The starting design was a 114-residue nanobody (VHH) modelled against a sporulation protein from Clostridia. Structures and outcomes alike were computed, with a prediction rather than an assay deciding each comparison.

Target sequence: MREIVRDTALELELPAYVVYDMPHIELDGDRRILFERHHGILEYNDTRICIAARDTVVCIDGSGLRLCAMNATELSVAGEIESIVFEKRKSGG

Starting nanobody: DVQLQESGGGLVQAGGSLRLSCAASGSISSLIIVGWWRQAPGKEREFVARIFQGGTKNLADSVKGRFTISIDSAENTLALQMNRLKPEDTAVYYCFAQNEREYWGQGTQVTVSS

Computed backbone of the complex, before any changes:
Amino acid sequence: MREIVRDTALELELPAYVVYDMPHIELDGDRRILFERHHGILEYNDTRICIAARDTVVCIDGSGLRLCAMNATELSVAGEIESIVFEKRKSGG
Amino acid sequence: DVQLQESGGGLVQAGGSLRLSCAASGSISSLIIVGWWRQAPGKEREFVARIFQGGTKNLADSVKGRFTISIDSAENTLALQMNRLKPEDTAVYYCFAQNEREYWGQGTQVTVSS
């Protein structure tokens, strides 16, 4: 017995940013960042960490910055965060 | 604590190759960062290459295209393949690892002669 396929088609109409590889960032004050759907780390030291995402690069400036956890899709940074800047990825990727 | 031991250094002519290896006392795959730094006489220690947990790799611009960093899971070792070596690559090479703390090996000398 075939039930309605339209329920599945309705879920396939999710907003593009949900099905797109868009980064998700959560902040706990100015001390911790959880970064989901990263595309790796471009720069890493105790005052600056730059994280690639699909369409942007997220650069964190501060002091005492360090990775606390990382896997293929998620990472977390701890430290004293002073600024977070979103930069467009350069053409040529 | 993580203990790191480098091997594979030596004397090589310019244009040659060397492969460095670093053995760790614990599982390398559980470390957040593993990598290589180097220090030439009279200079500050400088970054060479690293692997983040999850597989992303960074290499210094001065070694891109010549050096390759990898993990051998079966041997639980970190490797640095160094090709087309230059006299400027002469340095003590240090294995580096990080979890909650930073750990360093004692270093292995690489000397590249003209």
């Amino acid at each position: 017995m075939r039930e309605i396929v339209r329920d599945t088609a309705l879920e396939l109409e999710l907003p593009a940013y949900v099905v797109y590889d868009m980064p998700h960032i959560e902040l706990d004050g100015d001390r911790r960042i959880l970064f989901e759907r990263h595309h790796g780390i471009l720069e890493y030291n105790d005052t600056r960490i730059c994280i690639a995402a699909r369409d942007t690069v997220v650069c964190i400036d501060g002091s005492g910055l360090r990775l606390c956890a990382m896997n293929a899709t998620e990472l977390s940074v701890a430290g004293e965060i002073e600024s977070i800047v979103f930069e467009k990825r350069k053409s040529g990727g | 604590d993580v203990q790191l031991q480098e091997s594979g250094g030596g004397l090589v002519q310019a244009g040659g190759s060397l492969r460095l290896s670093c053995a760790a006392s614990g599982s390398i795959s559980s470390l957040i960062i593993v990598g290589w730094w180097r220090q030439a006489p009279g200079k500050e220690r400088e970054f060479v290459a690293r692997i983040f947990q999850g597989g992303t790799k960074n290499l210094a611009d001065s070694v891109k295209g010549r050096f390759t960093i990898s993990i051998d899971s079966a041997e639980n070792t970190l490797a640095l393949q160094m090709n087309r070596l230059k006299p400027e690559d002469t340095a003590v090479y240090y294995c580096f690892a990080q979890n909650e703390r930073e750990y360093w090996g004692q270093g292995t000398q690489v000397t590249v002669s003209s």

Numbering ran sequentially along each chain and followed no antibody scheme. The nanobody sat across target strands and their adjoining loops. In CDR1, Ile32 lay against target Leu67 and Cys68, and Ile33 against target Tyr44 and Leu67. In CDR2, Phe52 covered target Ile41, Tyr44, Leu67 and Met70, while Arg50, Gln53 and Thr56 met target Tyr44, Met70 and Gly40, respectively. Binder Asn58 hydrogen-bonded to the backbone of target Ile41, and the backbone of Asn99 in CDR3 bonded to target Arg66.

## Trial 1: Gly54Met

Gly54Met probably impaired binding, as modelled against the starting design, which was the first parent. Gly54 in CDR2 had only grazed target Asn71 and Ala72. The variant could not be placed reliably, but a long, greasy side chain may have been a poor match for this partly polar loop.

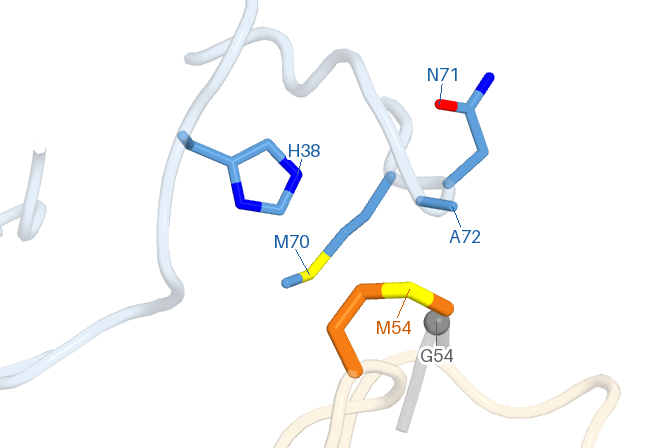
Gly54Met near target His38, Met70, Asn71 and Ala72, with the old side chain gray, the new one orange and target residues blue. Only one of the repeated predictions is pictured each time, with dashes for its possible hydrogen bonds; the text goes by what most predictions agree on, which may be fewer bonds.

## Trial 2: Asn58Phe

Asn58Phe was tried next, and predicted binding dropped. Phenylalanine has no polar side-chain group to replace the asparagine's hydrogen bond to the backbone of target Ile41. Losing that bond was a plausible cause, although the new contacts remained uncertain.

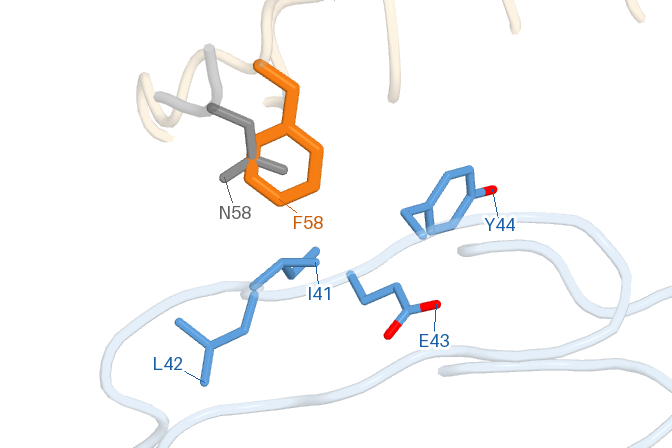
Asn58Phe beside target Ile41, Leu42, Glu43 and Tyr44.

## Trial 3: Phe52Tyr

Carrying Phe52Tyr, the binder was predicted to bind worse than the parent. The original ring had rested on target Ile41, Tyr44, Leu67 and Met70. No dependable arrangement emerged for tyrosine, whose added hydroxyl may have been costly to bury in this largely hydrophobic patch.

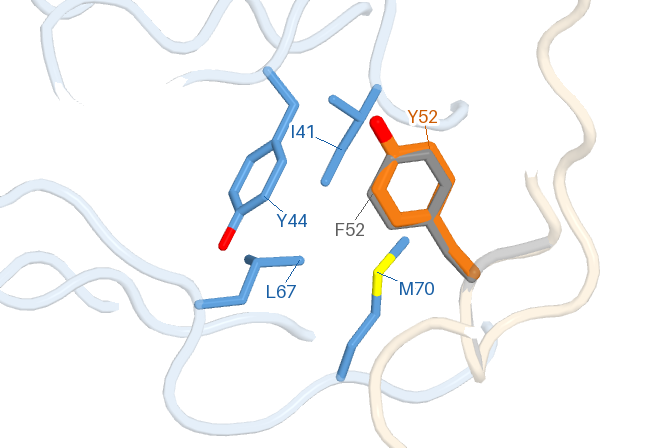
Phe52Tyr laid onto the parent's pose, among target Ile41, Tyr44, Leu67 and Met70.

## Trial 4: Arg50Tyr/Glu100Tyr

Following Arg50Tyr/Glu100Tyr, the modelled complex was less stable. Binder Arg50 had leaned on target Tyr44, and Glu100 in CDR3 had brushed target Arg66. Two flexible, charged side chains became stiffer aromatics, but with no trustworthy structure, neither mutation could be singled out.

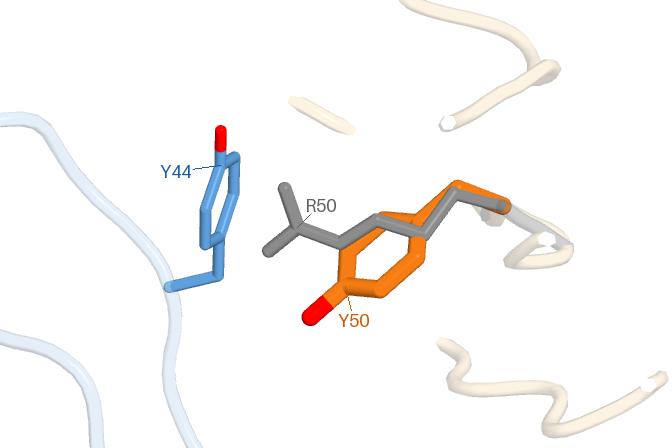
Arg50Tyr superimposed on the parent's pose, beside target Tyr44.

## Trial 5: Gln53Trp

Gln53Trp appeared to impair binding in the prediction. Gln53 in CDR2 had lain against target Met70. An indole can pair well with methionine, but here it may have been too bulky; where it would sit was unresolved.

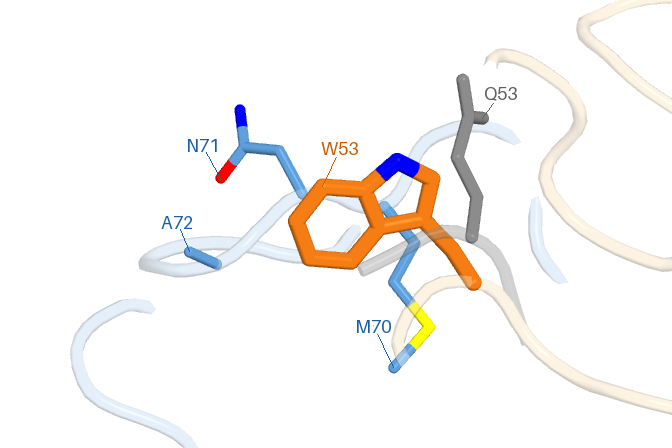
Gln53Trp near target Met70, Asn71 and Ala72.

## Trial 6: Ile32Leu

The Ile32Leu variant gained predicted affinity and became the parent. Leucine kept this CDR1 position's contacts with target Leu67 and Cys68 and also reached Ala69. Moving the branch one carbon farther from the backbone presumably let an equally hydrophobic side chain fit the target strand more closely.

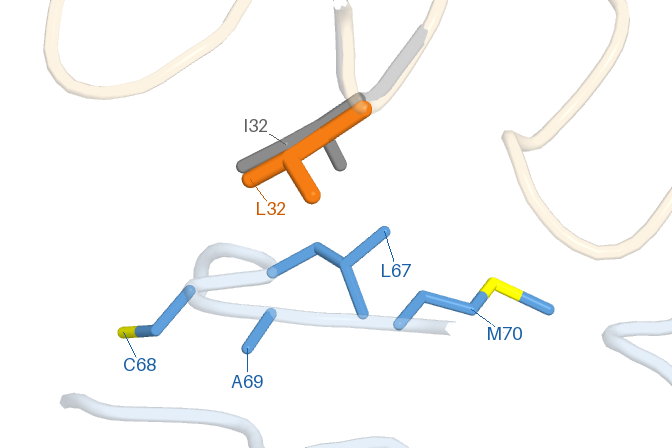
Ile32Leu alongside target Leu67, Cys68, Ala69 and Met70.

## Trial 7: Phe52Ile

Phe52Ile probably impaired binding, with a large computed loss relative to the Leu32 parent. The ring had spanned target Ile41, Tyr44, Leu67 and Met70, and the variant found no convincing placement. Isoleucine is also hydrophobic, so the result suggested that the ring's flat shape and reach mattered.

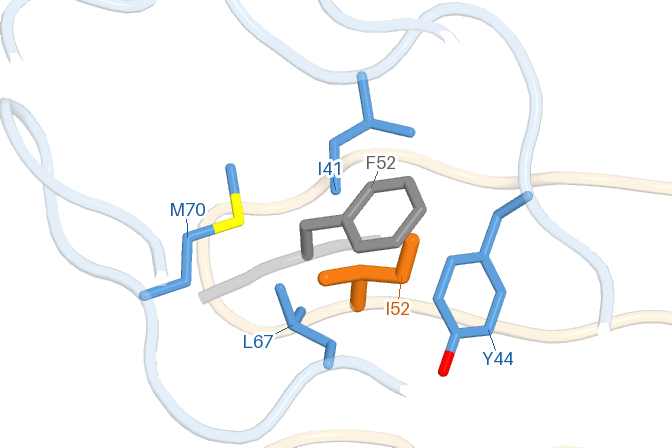
Phe52Ile among target Ile41, Tyr44, Leu67 and Met70.

## Trial 8: Gln53Ser/Thr56Arg

When Gln53Ser/Thr56Arg was tried, predicted binding fell sharply. In this parent, Gln53 only skimmed target Met70, while Thr56 sat against target Gly40. A long, charged arginine may have fitted badly so near the target backbone, but the geometry was uncertain and the serine could also have contributed.

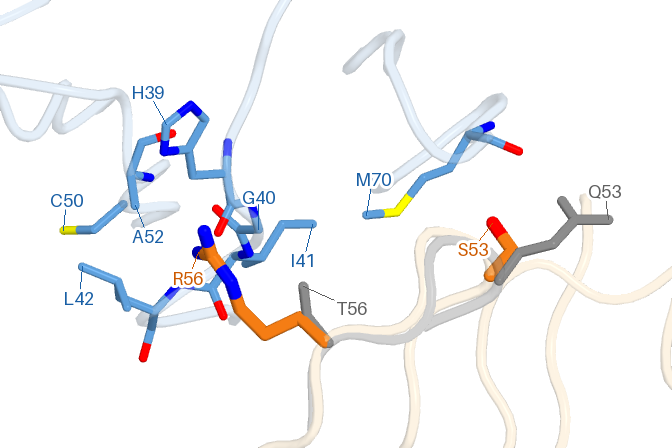
Gln53Ser/Thr56Arg laid onto the parent's pose, with target residues including His39, Gly40, Ile41 and Met70.

## Trial 9: Gly54Tyr/Asn99Tyr

Carrying Gly54Tyr/Asn99Tyr, the binder was expected to bind worse than the parent. Its Gly54 had lightly touched target Met70, Asn71 and Ala72, and its Asn99 had bonded to target Arg66. That bond used the binder's backbone, so tyrosine need not have removed it. Without a reliable pose, the contacts left the loss unexplained.

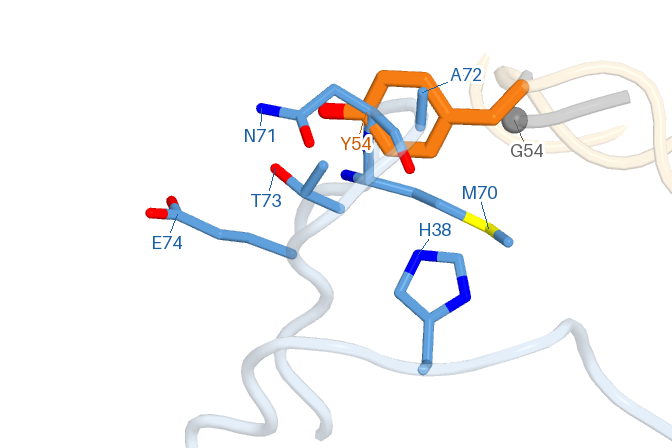
Gly54Tyr overlaid on the parent's pose, near target His38 and the stretch from Met70 to Glu74.

## Trial 10: Gly54Ala

Following Gly54Ala, the computed complex was far less stable. Only a methyl group had been added beside target Met70, Asn71 and Ala72, yet the binder's placement became uncertain. Bulk alone seemed an unlikely cause; alanine may have cost CDR2 some backbone freedom while offering no polar interaction in return.

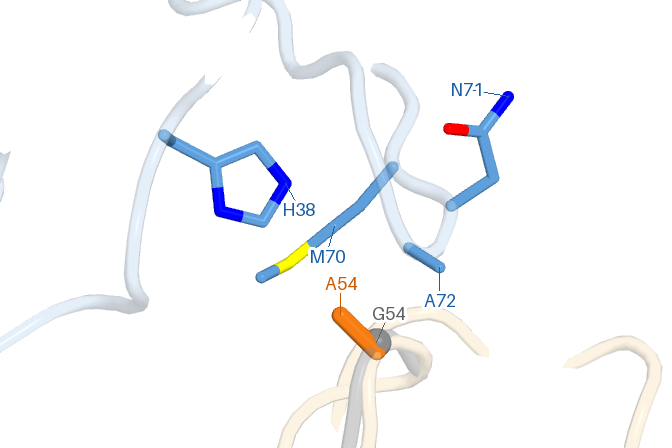
Gly54Ala laid onto the parent's pose, near target His38, Met70, Asn71 and Ala72.

## Trial 11: Thr56Leu

Thr56Leu appeared to weaken modelled binding. The compact, polar threonine had rested on target Gly40, and leucine's contacts could not be established. As with arginine earlier, a larger side chain may have been hard to accommodate against this target loop.

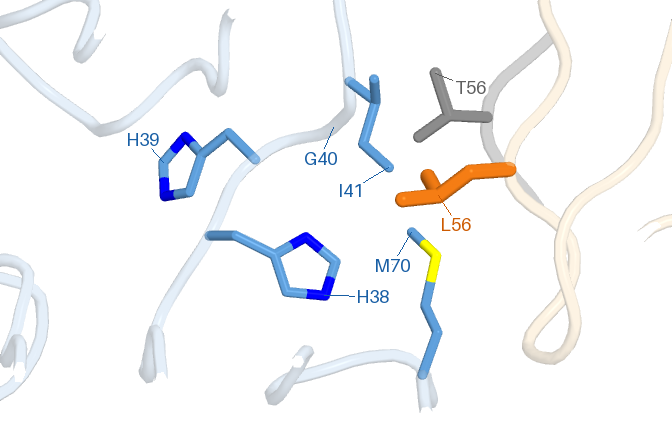
Thr56Leu beside target His38, His39, Gly40, Ile41 and Met70.

## Trial 12: Gln98Trp/Glu100Trp

The Gln98Trp/Glu100Trp variant lost a great deal of predicted affinity. In CDR3, Gln98 had made glancing contact with target Tyr44, Arg66 and Leu67, and Glu100 with target Arg66. Two indoles may have crowded this edge, or the lost negative charge may have mattered near the arginine. No clear structure distinguished these possibilities.

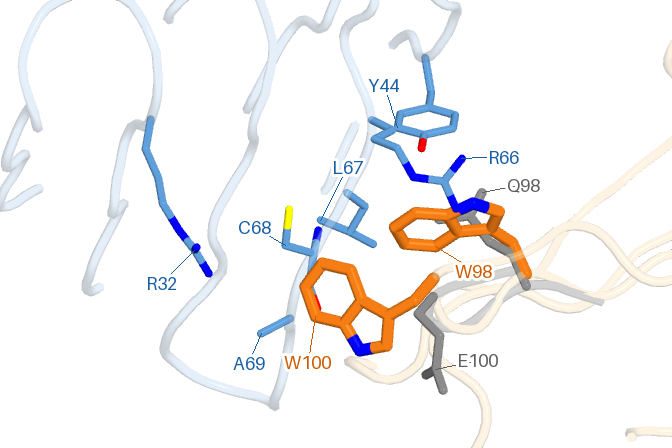
Gln98Trp/Glu100Trp superimposed on the parent's pose, with target residues including Tyr44, Arg66 and Leu67.

## Trial 13: Leu32Asp/Phe52Lys

Leu32Asp/Phe52Lys probably impaired binding severely, according to the prediction. Binder Leu32 had covered target Leu67, Cys68 and Ala69, and Phe52 the neighbouring hydrophobic patch. The variant had no well-defined pose. Both replacements were charged, and stripping water from them against such nonpolar surfaces would likely be costly, though their separate effects were unknown.

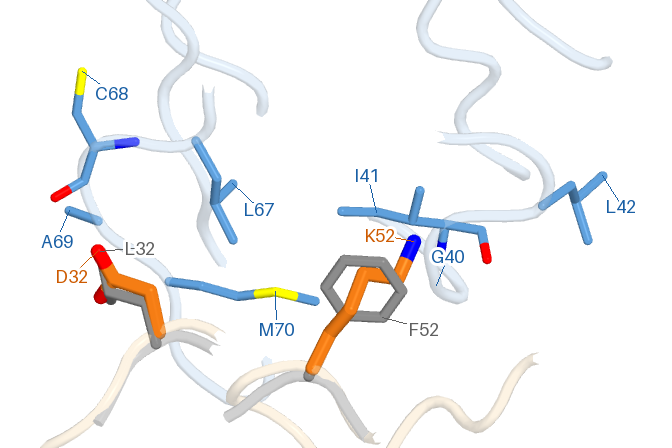
Leu32Asp/Phe52Lys laid onto the parent's pose, with target Gly40 to Leu42 and Leu67 to Met70.

## Trial 14: Gly54Leu

Gly54Leu was tried, and computed binding dropped steeply. What replaced glycine's faint contacts with target Met70, Asn71 and Ala72 could not be determined. Methionine, alanine and leucine had each lost ground as single mutations, suggesting that nonpolar side chains of quite different sizes were unsuited to this position.

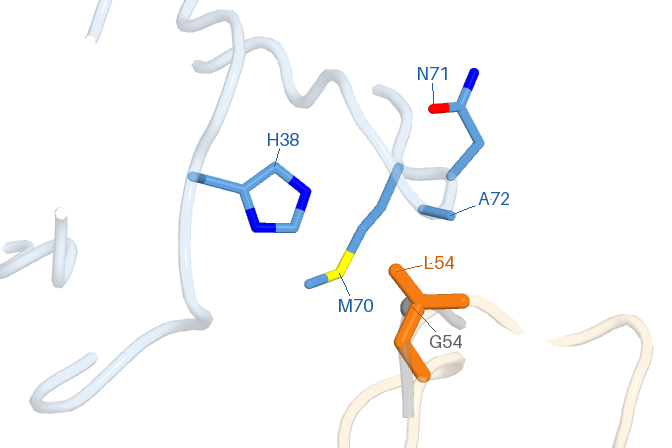
Gly54Leu near target His38, Met70, Asn71 and Ala72.

## Trial 15: Gln53Ala/Gly54Asp

Carrying Gln53Ala/Gly54Asp, the binder was predicted to bind far better than the parent, and replaced it. Ala53 settled against target Met70, which glutamine had only skimmed. Asp54 pressed against target His38 and Met70, in place of glycine's light contacts with Met70, Asn71 and Ala72. Binder Leu32 also gained contact with target Met70.

The smaller alanine may have let both loops close around the methionine, while aspartate may have offered the histidine a polar partner, although no hydrogen bond or salt bridge was identified between them. Neither mutation was tried alone, so the gain belonged to the pair.

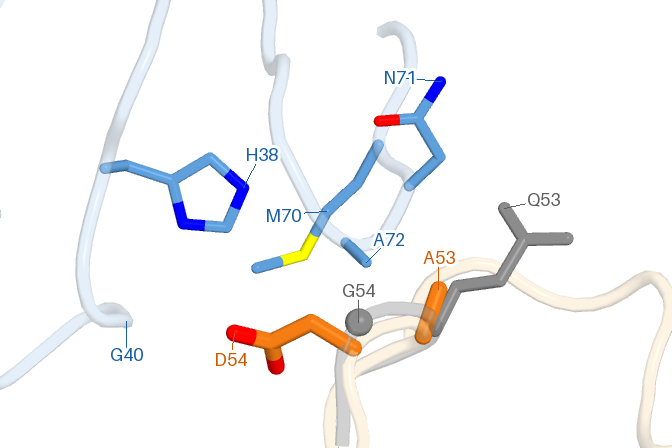
Gln53Ala/Gly54Asp with target His38, Gly40, Met70, Asn71 and Ala72.

## Trial 16: Phe52Tyr/Asn58Phe

Following Phe52Tyr/Asn58Phe, the predicted complex was much less stable than that of the new parent. Binder Phe52 had contacted target Ile41, Tyr44 and Met70, and Asn58 had retained its bond to the backbone of target Ile41. The variant's placement was unreliable, but each mutation had been unfavorable alone in the starting design, and the same penalties plausibly applied.

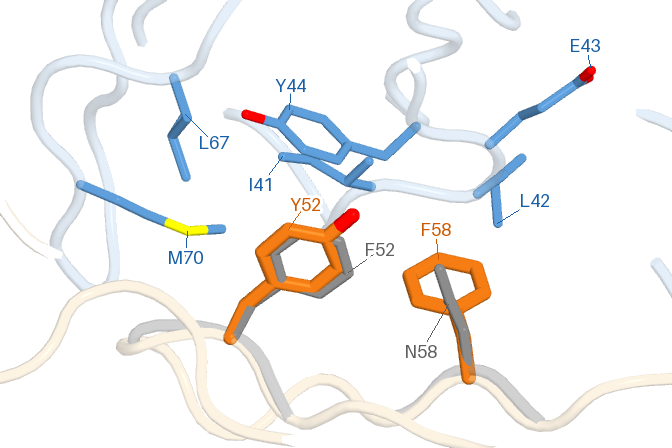
Phe52Tyr/Asn58Phe overlaid on the parent's pose, with target Ile41 to Tyr44, Leu67 and Met70.

## The resulting design

The best design carried Ile32Leu/Gln53Ala/Gly54Asp. Its predicted binding was far better than that of the start, and its interface was modelled with moderate confidence.

Final nanobody: DVQLQESGGGLVQAGGSLRLSCAASGSISSLLIVGWWRQAPGKEREFVARIFADGTKNLADSVKGRFTISIDSAENTLALQMNRLKPEDTAVYYCFAQNEREYWGQGTQVTVSS

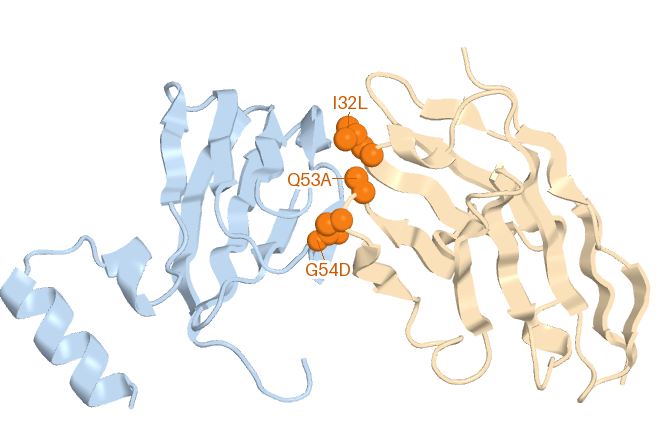
The whole final complex, with the target pale blue, the binder pale orange and the side chains of Ile32Leu/Gln53Ala/Gly54Asp as orange spheres.

The predictions favored a closely fitted hydrophobic centre. Leucine at binder position 32 followed the target strand from Leu67 to Met70, and phenylalanine at 52 covered target Ile41, Tyr44 and Met70. Binder Ile33, never varied, lay on target Tyr44 and Leu67. Beside this centre, the preferred combination was a small alanine at 53 with an acidic aspartate at 54, together engaging target Met70 and His38.

Around it, the predictions favored keeping the binder's polar residues. In the final model, Arg50 rested on target Tyr44 and hydrogen-bonded to its backbone, Asn58 bonded to the backbone of target Ile41, and Gln98 bonded to target Tyr44 and the backbone of target Leu67. Binder Asn99 and Glu100 held target Arg66 through their own backbones. Of these five, only Asn58 was mutated alone, so the other preferences were less certain.

The changes to avoid, as modelled, were tyrosine or isoleucine at binder position 52, charges at 32 and 52 together, nonpolar side chains at 54, bulkier residues at 53 or 56, and aromatic rings in place of the polar rim. Overall, the predictions favored close fit and preserved hydrogen bonds over added hydrophobic bulk.